Side-chain replacements in a nanobody directed at bacterial thymidine kinase

The site on bacterial thymidine kinase considered here posed a problem of mixed chemistry. Its largely helical surface placed acidic and basic side chains close together, with aromatic and aliphatic groups beside them, so a binder had to accommodate both signs of charge while covering nonpolar surface. All structures and outcomes described here were computed, and no affinity was measured.

Target sequence: MSKLYFRYGAMNCGKTTALLQVAHNYEERGQNVLIMKPALDKKGNDEIVSRLGISRKVDILLDETMHPIFMIQEILDKNIHCILVDEAQFLKREQVDELYTITKLFDIPVISYGLRTSSEMELFEGSERLLAIADRLEELVTICRCGHRATINVRLDRNGNIVFGGQEQVAIDGIDANYESYCGKCHIEQVRGMTKEKILDYVKKK

Starting nanobody sequence: QVQLVESGGGLVQVGGSLRLSCVVSGSIFSISPVGWYRQAPGKRREMVADITILDSTDYAGSVKGRFTISRDNAKKTSYLQMNNVKPEDTGVYYCRLRAPEDYWGQGTQVTVSS

This is the structural model for those sequences.
């Protein structure tokens, strides 16, 4: 039975590179893939570009009104062996449910790649639903500047200053802001400015 | 060929309950997301609740905790259970299938009286 996968990681974990490697692996065996990417607005870029500079045109740019399950005839006509989804955190909940249904009724695996959490440590809509129903959850590792596993994205402005809040759903294919990935400890200490000493000092004052 | 018929509207007292039904003719019901919308006089039609083909639900903030959307594929029917109704819930309630095309019902009137 084909599975819905969610492969998630912090920014800079190589999600798009991993997606393109899977596409290459299928195509070397003569098997076709279909690449989807959600579009946050109508001007969306129909290319995906890895951090290594390799680019590829997506087959379907999904806006919020599109329903993958009703694209099934096109998928079957193209003899698709696997569906790959980039930026899956931006999928609508209903689109995730339809992709799940495709894996079960049409026996086509769907491998989705995306962020789990926003820079405010909240779930994206697509990621929330994927975490709930995907058959496989796989973390793609990236490293904090301290050397430990990074799990939290921190948004930076054009000058490299940390930005709290704001609209992460504004960026689609080109990020208007920079991100850096932090482990939990570095995030607490360096981004939130919390230290053990400050907490112990307040608790002792009673 | 696809038709949607709402029923169950009427007069209800503030704080009361009402259950709306939407019966759909057509086999696409089970594979189409369902939405309930409402329109008060002089206002735009607004989303109230929706439900995916796997029964995942979402609600407008103004009705969350008070209304419940559900669907029964065997009966090709969606329900909107309205509890603890308020005067601002007054309006015409429409059901909608959103895929592959938009299909709308004719609406059913709900009037909340004090």
């Amino acid at each position: 039975m084909s599975k819905l996968y969610f492969r998630y990681g912090a920014m800079n974990c190589g999600k798009t590179t991993a997606l393109l490697q899977v596409a290459h692996n299928y195509e070397e065996r003569g098997q076709n893939v279909l690449i989807m990417k959600p579009a946050l607005d109508k001007k969306g870029n129909d290319e995906i570009v890895s951090r290594l500079g390799i680019s590829r045109k997506v087959d379907i740019l999904l806006d919020e009104t599109m329903h993958p399950i009703f694209m099934i005839q096109e998928i079957l006509d193209k003899n698709i062996h696997c569906i790959l989804v980039d930026e899956a955190q931006f999928l609508k909940r209903e689109q995730v449910d339809e992709l799940y249904t495709i894996t079960k009724l049409f026996d086509i695996p769907v491998i989705s790649y995306g962020l789990r959490t926003s820079s405010e440590m909240e779930l994206f809509e697509g990621s929330e639903r994927l975490l709930a129903i995907a058959d496989r959850l796989e973390e793609l590792v990236t490293i904090c500047r301290c050397g430990h596993r990074a799990t939290i994205n921190v948004r930076l402005d054009r000058n490299g200053n940390i930005v709290f809040g704001g609209q992460e759903q504004v960026a689609i294919d080109g990020i208007d802001a920079n991100y850096e990935s932090y482990c939990g400890k570095c995030h607490i200490e360096q981004v939130r400015g919390m230290t053990k000493e400050k907490i112990l000092d307040y608790v002792k004052k009673k | 060929q696809v038709q949607l018929v709402e029923s169950g509207g009427g007069l209800v007292q503030v704080g009361g309950s009402l259950r709306l039904s939407c019966v759909v003719s057509g086999s696409i019901f089970s594979i189409s997301p369902v939405g309930w919308y409402r329109q008060a006089p002089g206002k735009r039609r607004e989303m109230v609740a929706d439900i995916t083909i796997l029964d995942s639900t979402d609600y407008a903030g103004s009705v969350k905790g008070r209304f419940t959307i559900s669907r029964d594929n065997a009966k090709k029917t969606s329900y909107l259970q309205m509890n603890n109704v308020k005067p601002e819930d007054t309006g015409v309630y429409y059901c909608r299938l959103r895929a592959p095309e938009d299909y709308w019902g004719q609406g059913t009137q709900v009037t909340v009286s004090s």

Residues were numbered sequentially along each chain, without an antibody numbering scheme. Each mutant was made from, and compared with, the best design so far, called the template.

The first mutant carried Thr52Tyr in the nanobody's CDR2, where threonine packed against target Glu94 and Asp97 and hydrogen-bonded to Asp97. The replacement was predicted to weaken binding greatly, and no reliable complex emerged. A phenol ring was probably too large to fit where the small hydroxyl-bearing side chain met the helix.

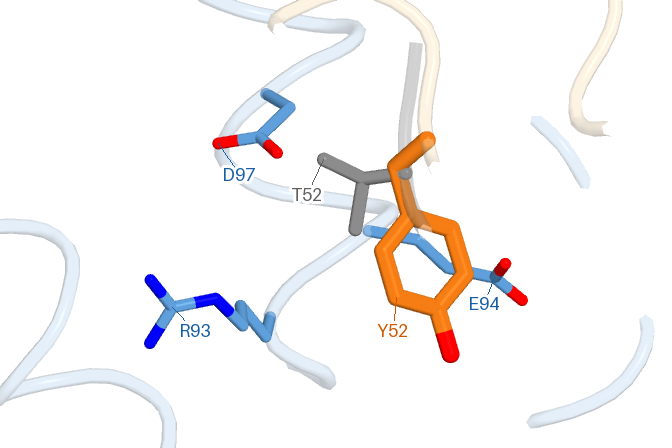
Thr52Tyr beside target Arg93, Glu94 and Asp97, with the old side chain gray, the new one orange and target residues blue, as in all close-ups. In every panel, a dashed line is a polar contact in that particular model; some don't hold up in repeat predictions, and the text doesn't count them.

In CDR3, Arg98Leu replaced a residue that formed a salt bridge with target Glu94. This mutant was predicted to bind far more weakly and could not be placed with confidence. Leucine offered the carboxylate neither charge nor a hydrogen-bond donor, which likely explained the loss.

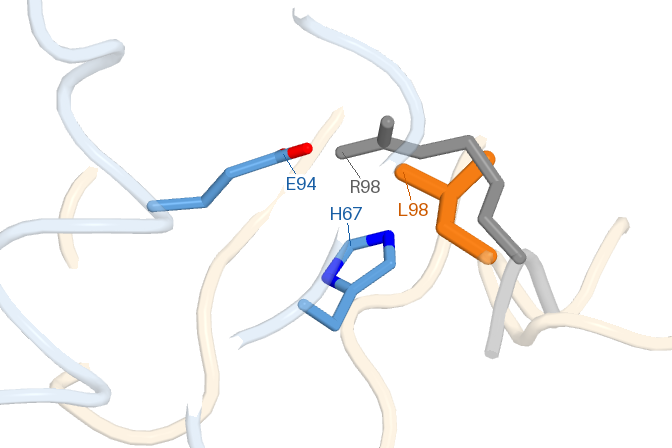
Arg98Leu, overlaid on the template's pose, with target His67 and Glu94.

Pro100Leu, also in CDR3, altered a proline resting on target Phe70. Much weaker binding was predicted, with no dependable pose. Since leucine is also nonpolar, the proline's compact shape or its restraint of the loop may have been what mattered.

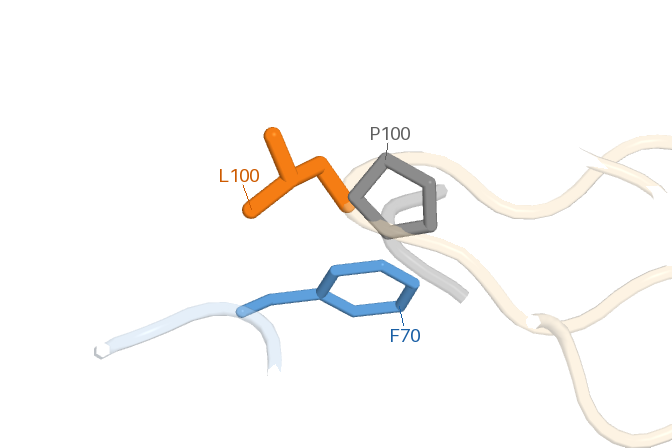
Pro100Leu with target Phe70.

Leu54Asp changed a CDR2 leucine that lay against target Asp97 and Tyr100. It was predicted to weaken binding severely, leaving the binding mode uncertain. Aspartate would plausibly have given up nonpolar contact with the ring while bringing negative charge near Asp97.

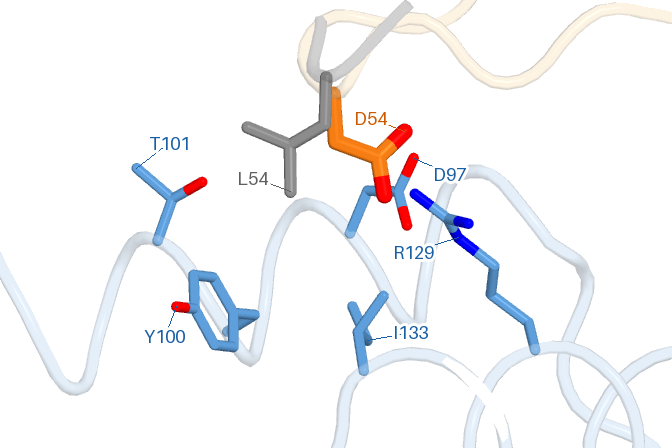
Leu54Asp, overlaid on the template's pose, with target Asp97, Tyr100, Thr101, Arg129 and Ile133.

Asp50Gly removed a CDR2 carboxylate that paired with target Arg93 but also lay near the like-charged Glu94. The mutant was predicted to bind much more weakly, and its placement was unreliable. Losing the salt bridge, perhaps along with some backbone rigidity, apparently outweighed any relief from repulsion.

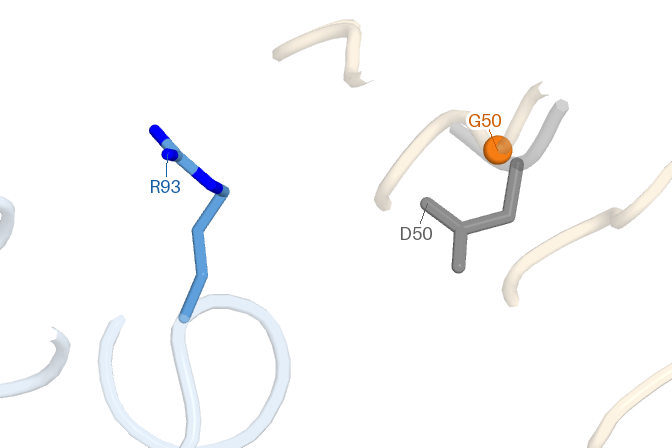
Asp50Gly with target Arg93.

In CDR1, Ile31Gln exchanged a side chain that packed on target Phe70. A large loss of binding was predicted, and modelling gave no convincing complex. A flexible polar amide was presumably a poor substitute for branched hydrocarbon against the aromatic ring.

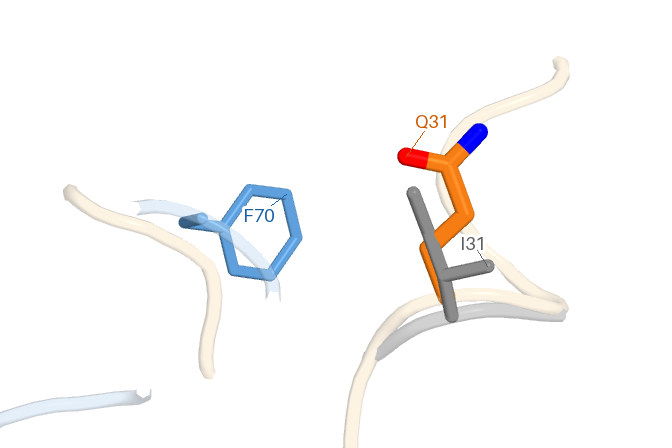
Ile31Gln, overlaid on the template's pose, with target Phe70.

Leu54Arg returned to the leucine that touched target Asp97 and Tyr100. It was predicted to weaken binding sharply, with no trustworthy pose. Although arginine might have paired with Asp97, the poor showing of both charges suggested that this position depended on nonpolar packing.

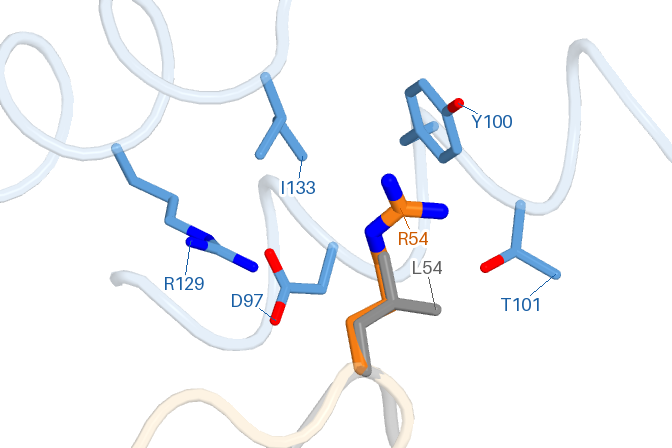
Leu54Arg, overlaid on the template's pose, with target Asp97, Tyr100, Thr101, Arg129 and Ile133.

Asp50Trp put an indole in place of the nanobody's salt bridge to target Arg93. This mutant was predicted to bind far more weakly and lacked a well-defined pose. Crowding may have contributed, but the feature shared with the glycine mutant was the missing carboxylate.

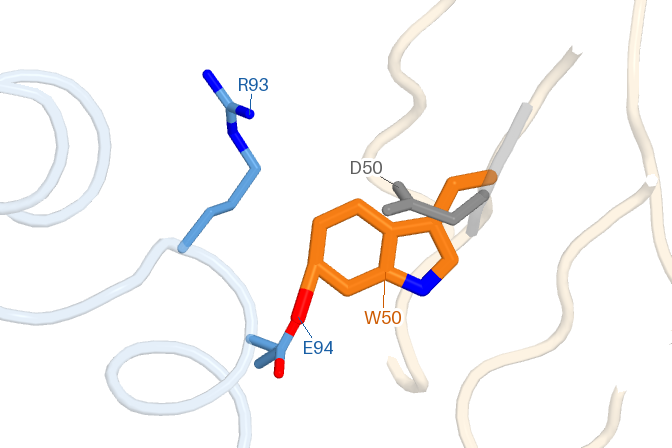
Asp50Trp with target Arg93 and Glu94.

Asp58Arg reversed the charge of another CDR2 aspartate that formed a salt bridge with target Arg93. The replacement was predicted to strengthen binding, and the mutant became the template. Arg58 now stood near the like-charged Arg93, so its own contacts did not explain the gain. Elsewhere, nanobody Ile28 reached target Phe70 and nanobody Pro33 reached target Glu94, while nanobody Ser56 stopped packing on Arg93. A small repositioning of the nanobody, or a more favorable net charge against the acidic helix, may have been responsible.

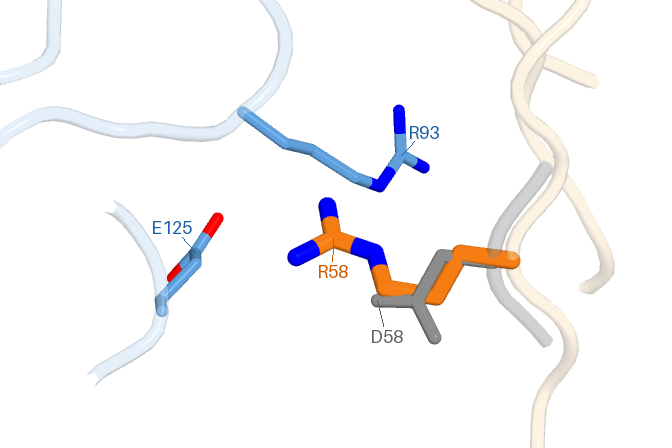
Asp58Arg with target Arg93 and Glu125.

On this template, Arg98Lys altered the CDR3 arginine, which had a salt bridge with target Glu94 and a backbone hydrogen bond to target His67. Predicted binding was essentially unchanged, and the template was kept. Lysine retained the salt bridge and packed on Glu94, but the hydrogen bond disappeared, as did contact between nanobody Ala99 and His67. These changes may have cancelled out. Set beside the leucine mutant, the result suggested that positive charge was the main requirement here.

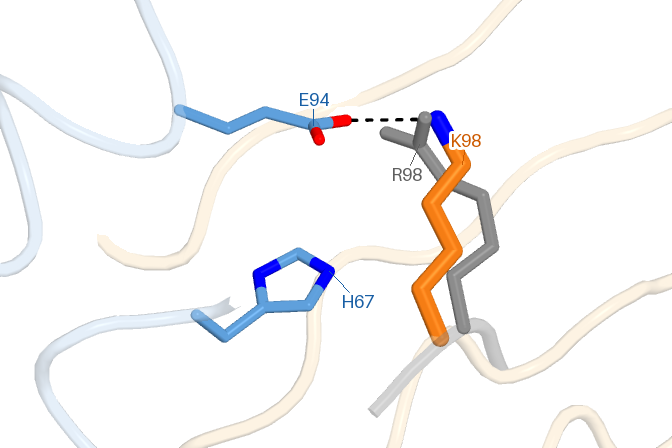
Arg98Lys with target His67 and Glu94.

Pro33Asn replaced a CDR1 proline that packed against target His67 and Glu94. The mutant was predicted to bind more tightly and was adopted as the template. Asparagine stayed against Glu94 and formed a hydrogen bond to target Glu98, while nanobody Ile53 gained contact with target Asp97. Both position 33 and Ala99 of the nanobody lost their packing on His67. Supplying a donor to a carboxylate, which proline cannot do, was probably worth more than those contacts.

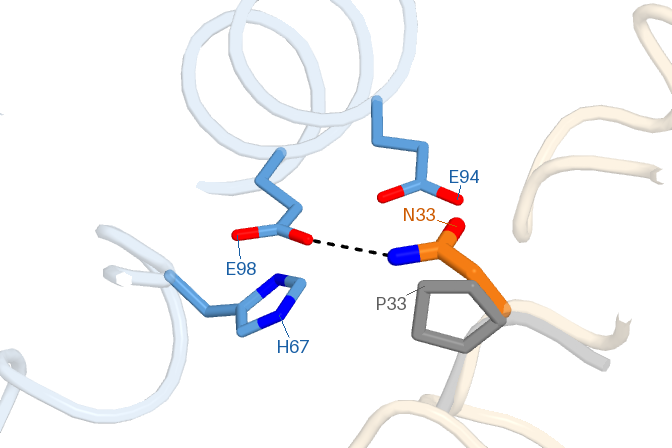
Pro33Asn with target His67, Glu94 and Glu98.

Arg98Lys was then made in the Pro33Asn/Asp58Arg template, where the arginine's only contact was its salt bridge to target Glu94. It was predicted to strengthen binding and was carried forward. As before, lysine preserved the salt bridge and added packing against Glu94. The His67 contacts that it had previously cost were already absent, which may explain why the same replacement fared differently in the two backgrounds.

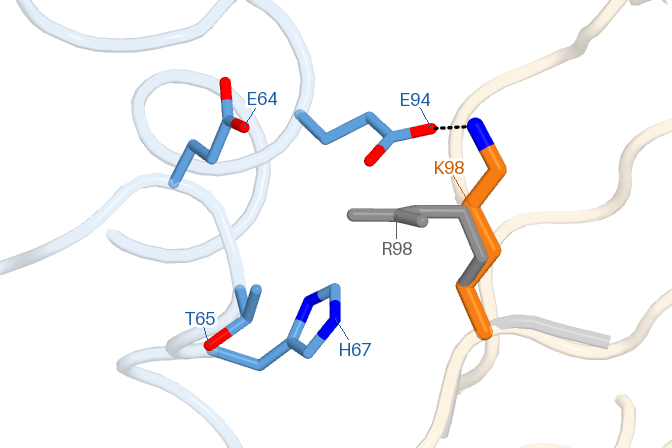
Arg98Lys with target Glu64, Thr65, His67 and Glu94.

Ser56Trp changed a CDR2 serine that made hydrogen bonds to target Arg93, including through backbone. This mutant was predicted to bind much more weakly. The indole lay against target Arg93 and Arg129, but the hydrogen bonds were gone. Packing against arginines apparently could not replace that polar anchoring.

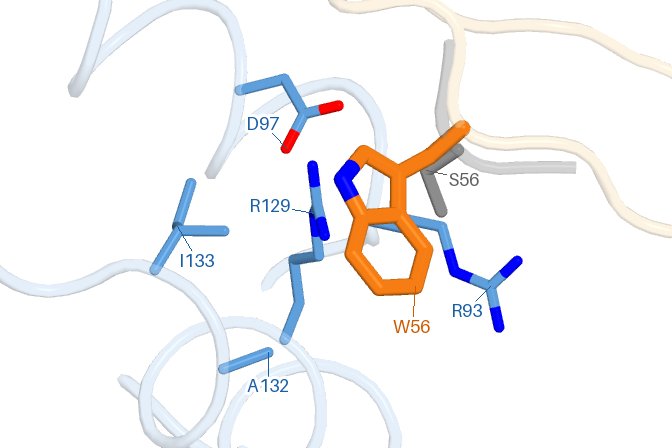
Ser56Trp with target Arg93, Asp97, Arg129, Ala132 and Ile133.

Its neighbor in CDR2 was changed by Thr57Lys, at a threonine that only grazed target Arg93. The prediction showed no appreciable change in binding, and the template stood. Lysine was equally remote from Arg93, consistent with a side chain that had little part in the interface.

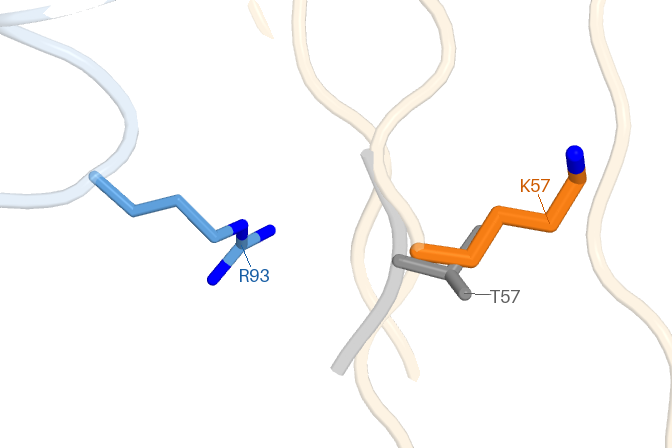
Thr57Lys with target Arg93.

Asp50Asn kept roughly the shape, but not the charge, of the aspartate that bridged to target Arg93 near Glu94. It was predicted to weaken binding, though less drastically than glycine or tryptophan had in the starting design. Asparagine made only marginal contact with Glu94, and both the salt bridge and the backbone hydrogen bond between nanobody Ser56 and Arg93 were lost. All three replacements thus pointed to a need for the carboxylate, which may also have held Arg93 in place for Ser56.

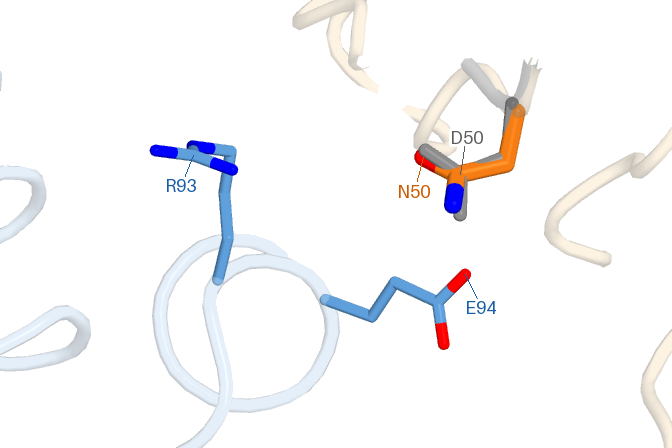
Asp50Asn with target Arg93 and Glu94.

Leu54His introduced an imidazole where the nanobody's leucine packed on target Asp97 and Tyr100. Binding was predicted to be far weaker, and no credible pose was found. Like aspartate and arginine, histidine is more polar than leucine and differently shaped, reinforcing the inference that an aliphatic side chain suited this spot.

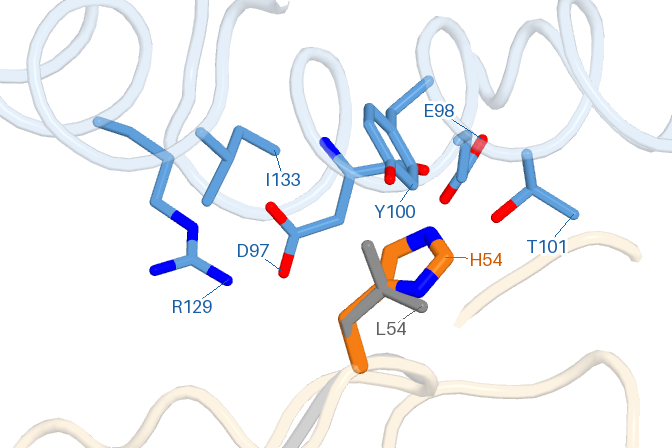
Leu54His, overlaid on the template's pose, with target Asp97, Glu98, Tyr100, Thr101, Arg129 and Ile133.

Ser56Asn revisited the serine that hydrogen-bonded to target Arg93. This mutant was predicted to bind about as tightly as the template and was not adopted. Asparagine preserved the hydrogen bonding and added contact with target Arg129. Together with the tryptophan mutant, this suggested that the bonds to Arg93 mattered, whereas touching Arg129 added little.

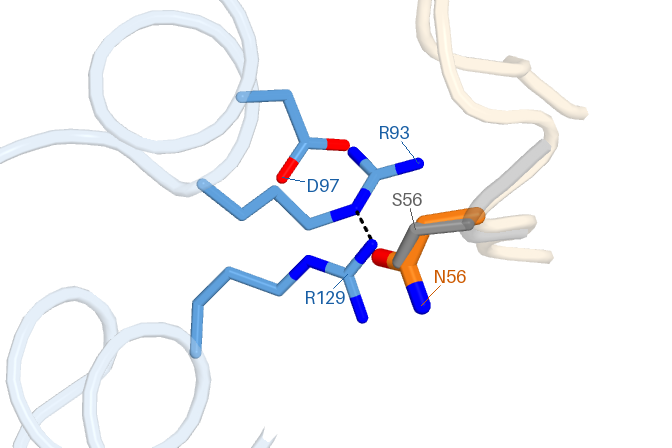
Ser56Asn with target Arg93, Asp97 and Arg129.

The best design overall was Pro33Asn/Asp58Arg/Arg98Lys. It was predicted to bind far more tightly than the starting nanobody, although its modelled interface was only moderately confident.

Final nanobody sequence: QVQLVESGGGLVQVGGSLRLSCVVSGSIFSISNVGWYRQAPGKRREMVADITILDSTRYAGSVKGRFTISRDNAKKTSYLQMNNVKPEDTGVYYCRLKAPEDYWGQGTQVTVSS

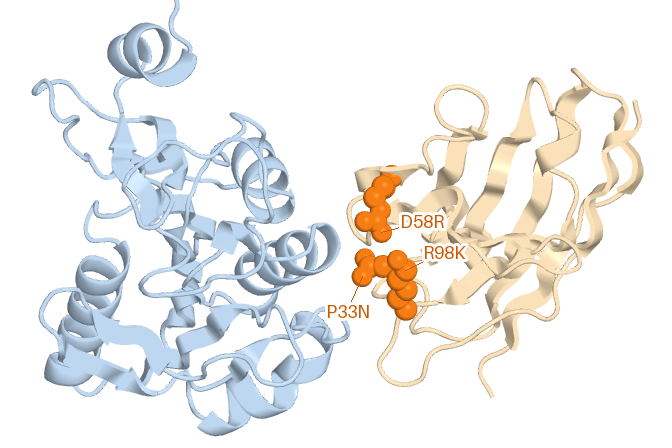
The final complex, with the target pale blue, the nanobody pale orange and the side chains that differ from the start shown as orange spheres.

Taken together, the predictions favored a binder that met the charged stretch from target Arg93 to Glu98 with well-placed polar partners. Arg93 was best served by aspartate at nanobody position 50 and a small hydrogen-bonding residue, serine or asparagine, at 56. Target Glu94 called for a cation at position 98, with lysine preferred once Asn33 was present. Target Asp97 was matched by the small hydroxyl-bearing Thr52, and target Glu98 by the amide of Asn33. At position 58, arginine was favored over aspartate despite the nearby Arg93, so not every modelled salt bridge was worth keeping.

Around this polar center, the predictions favored nonpolar cover for the target's rings: nanobody Ile31 and Pro100 on Phe70, and Leu54 on Tyr100. Nanobody Ile53 and Ala99 also packed on the target but were never varied, while position 57 tolerated lysine and packing on target His67 appeared dispensable. The predictions disfavored bulky aromatics at positions 50, 52 and 56, loss of charge at 50 or 98, polar or charged residues at 31 and 54, and leucine in place of Pro100.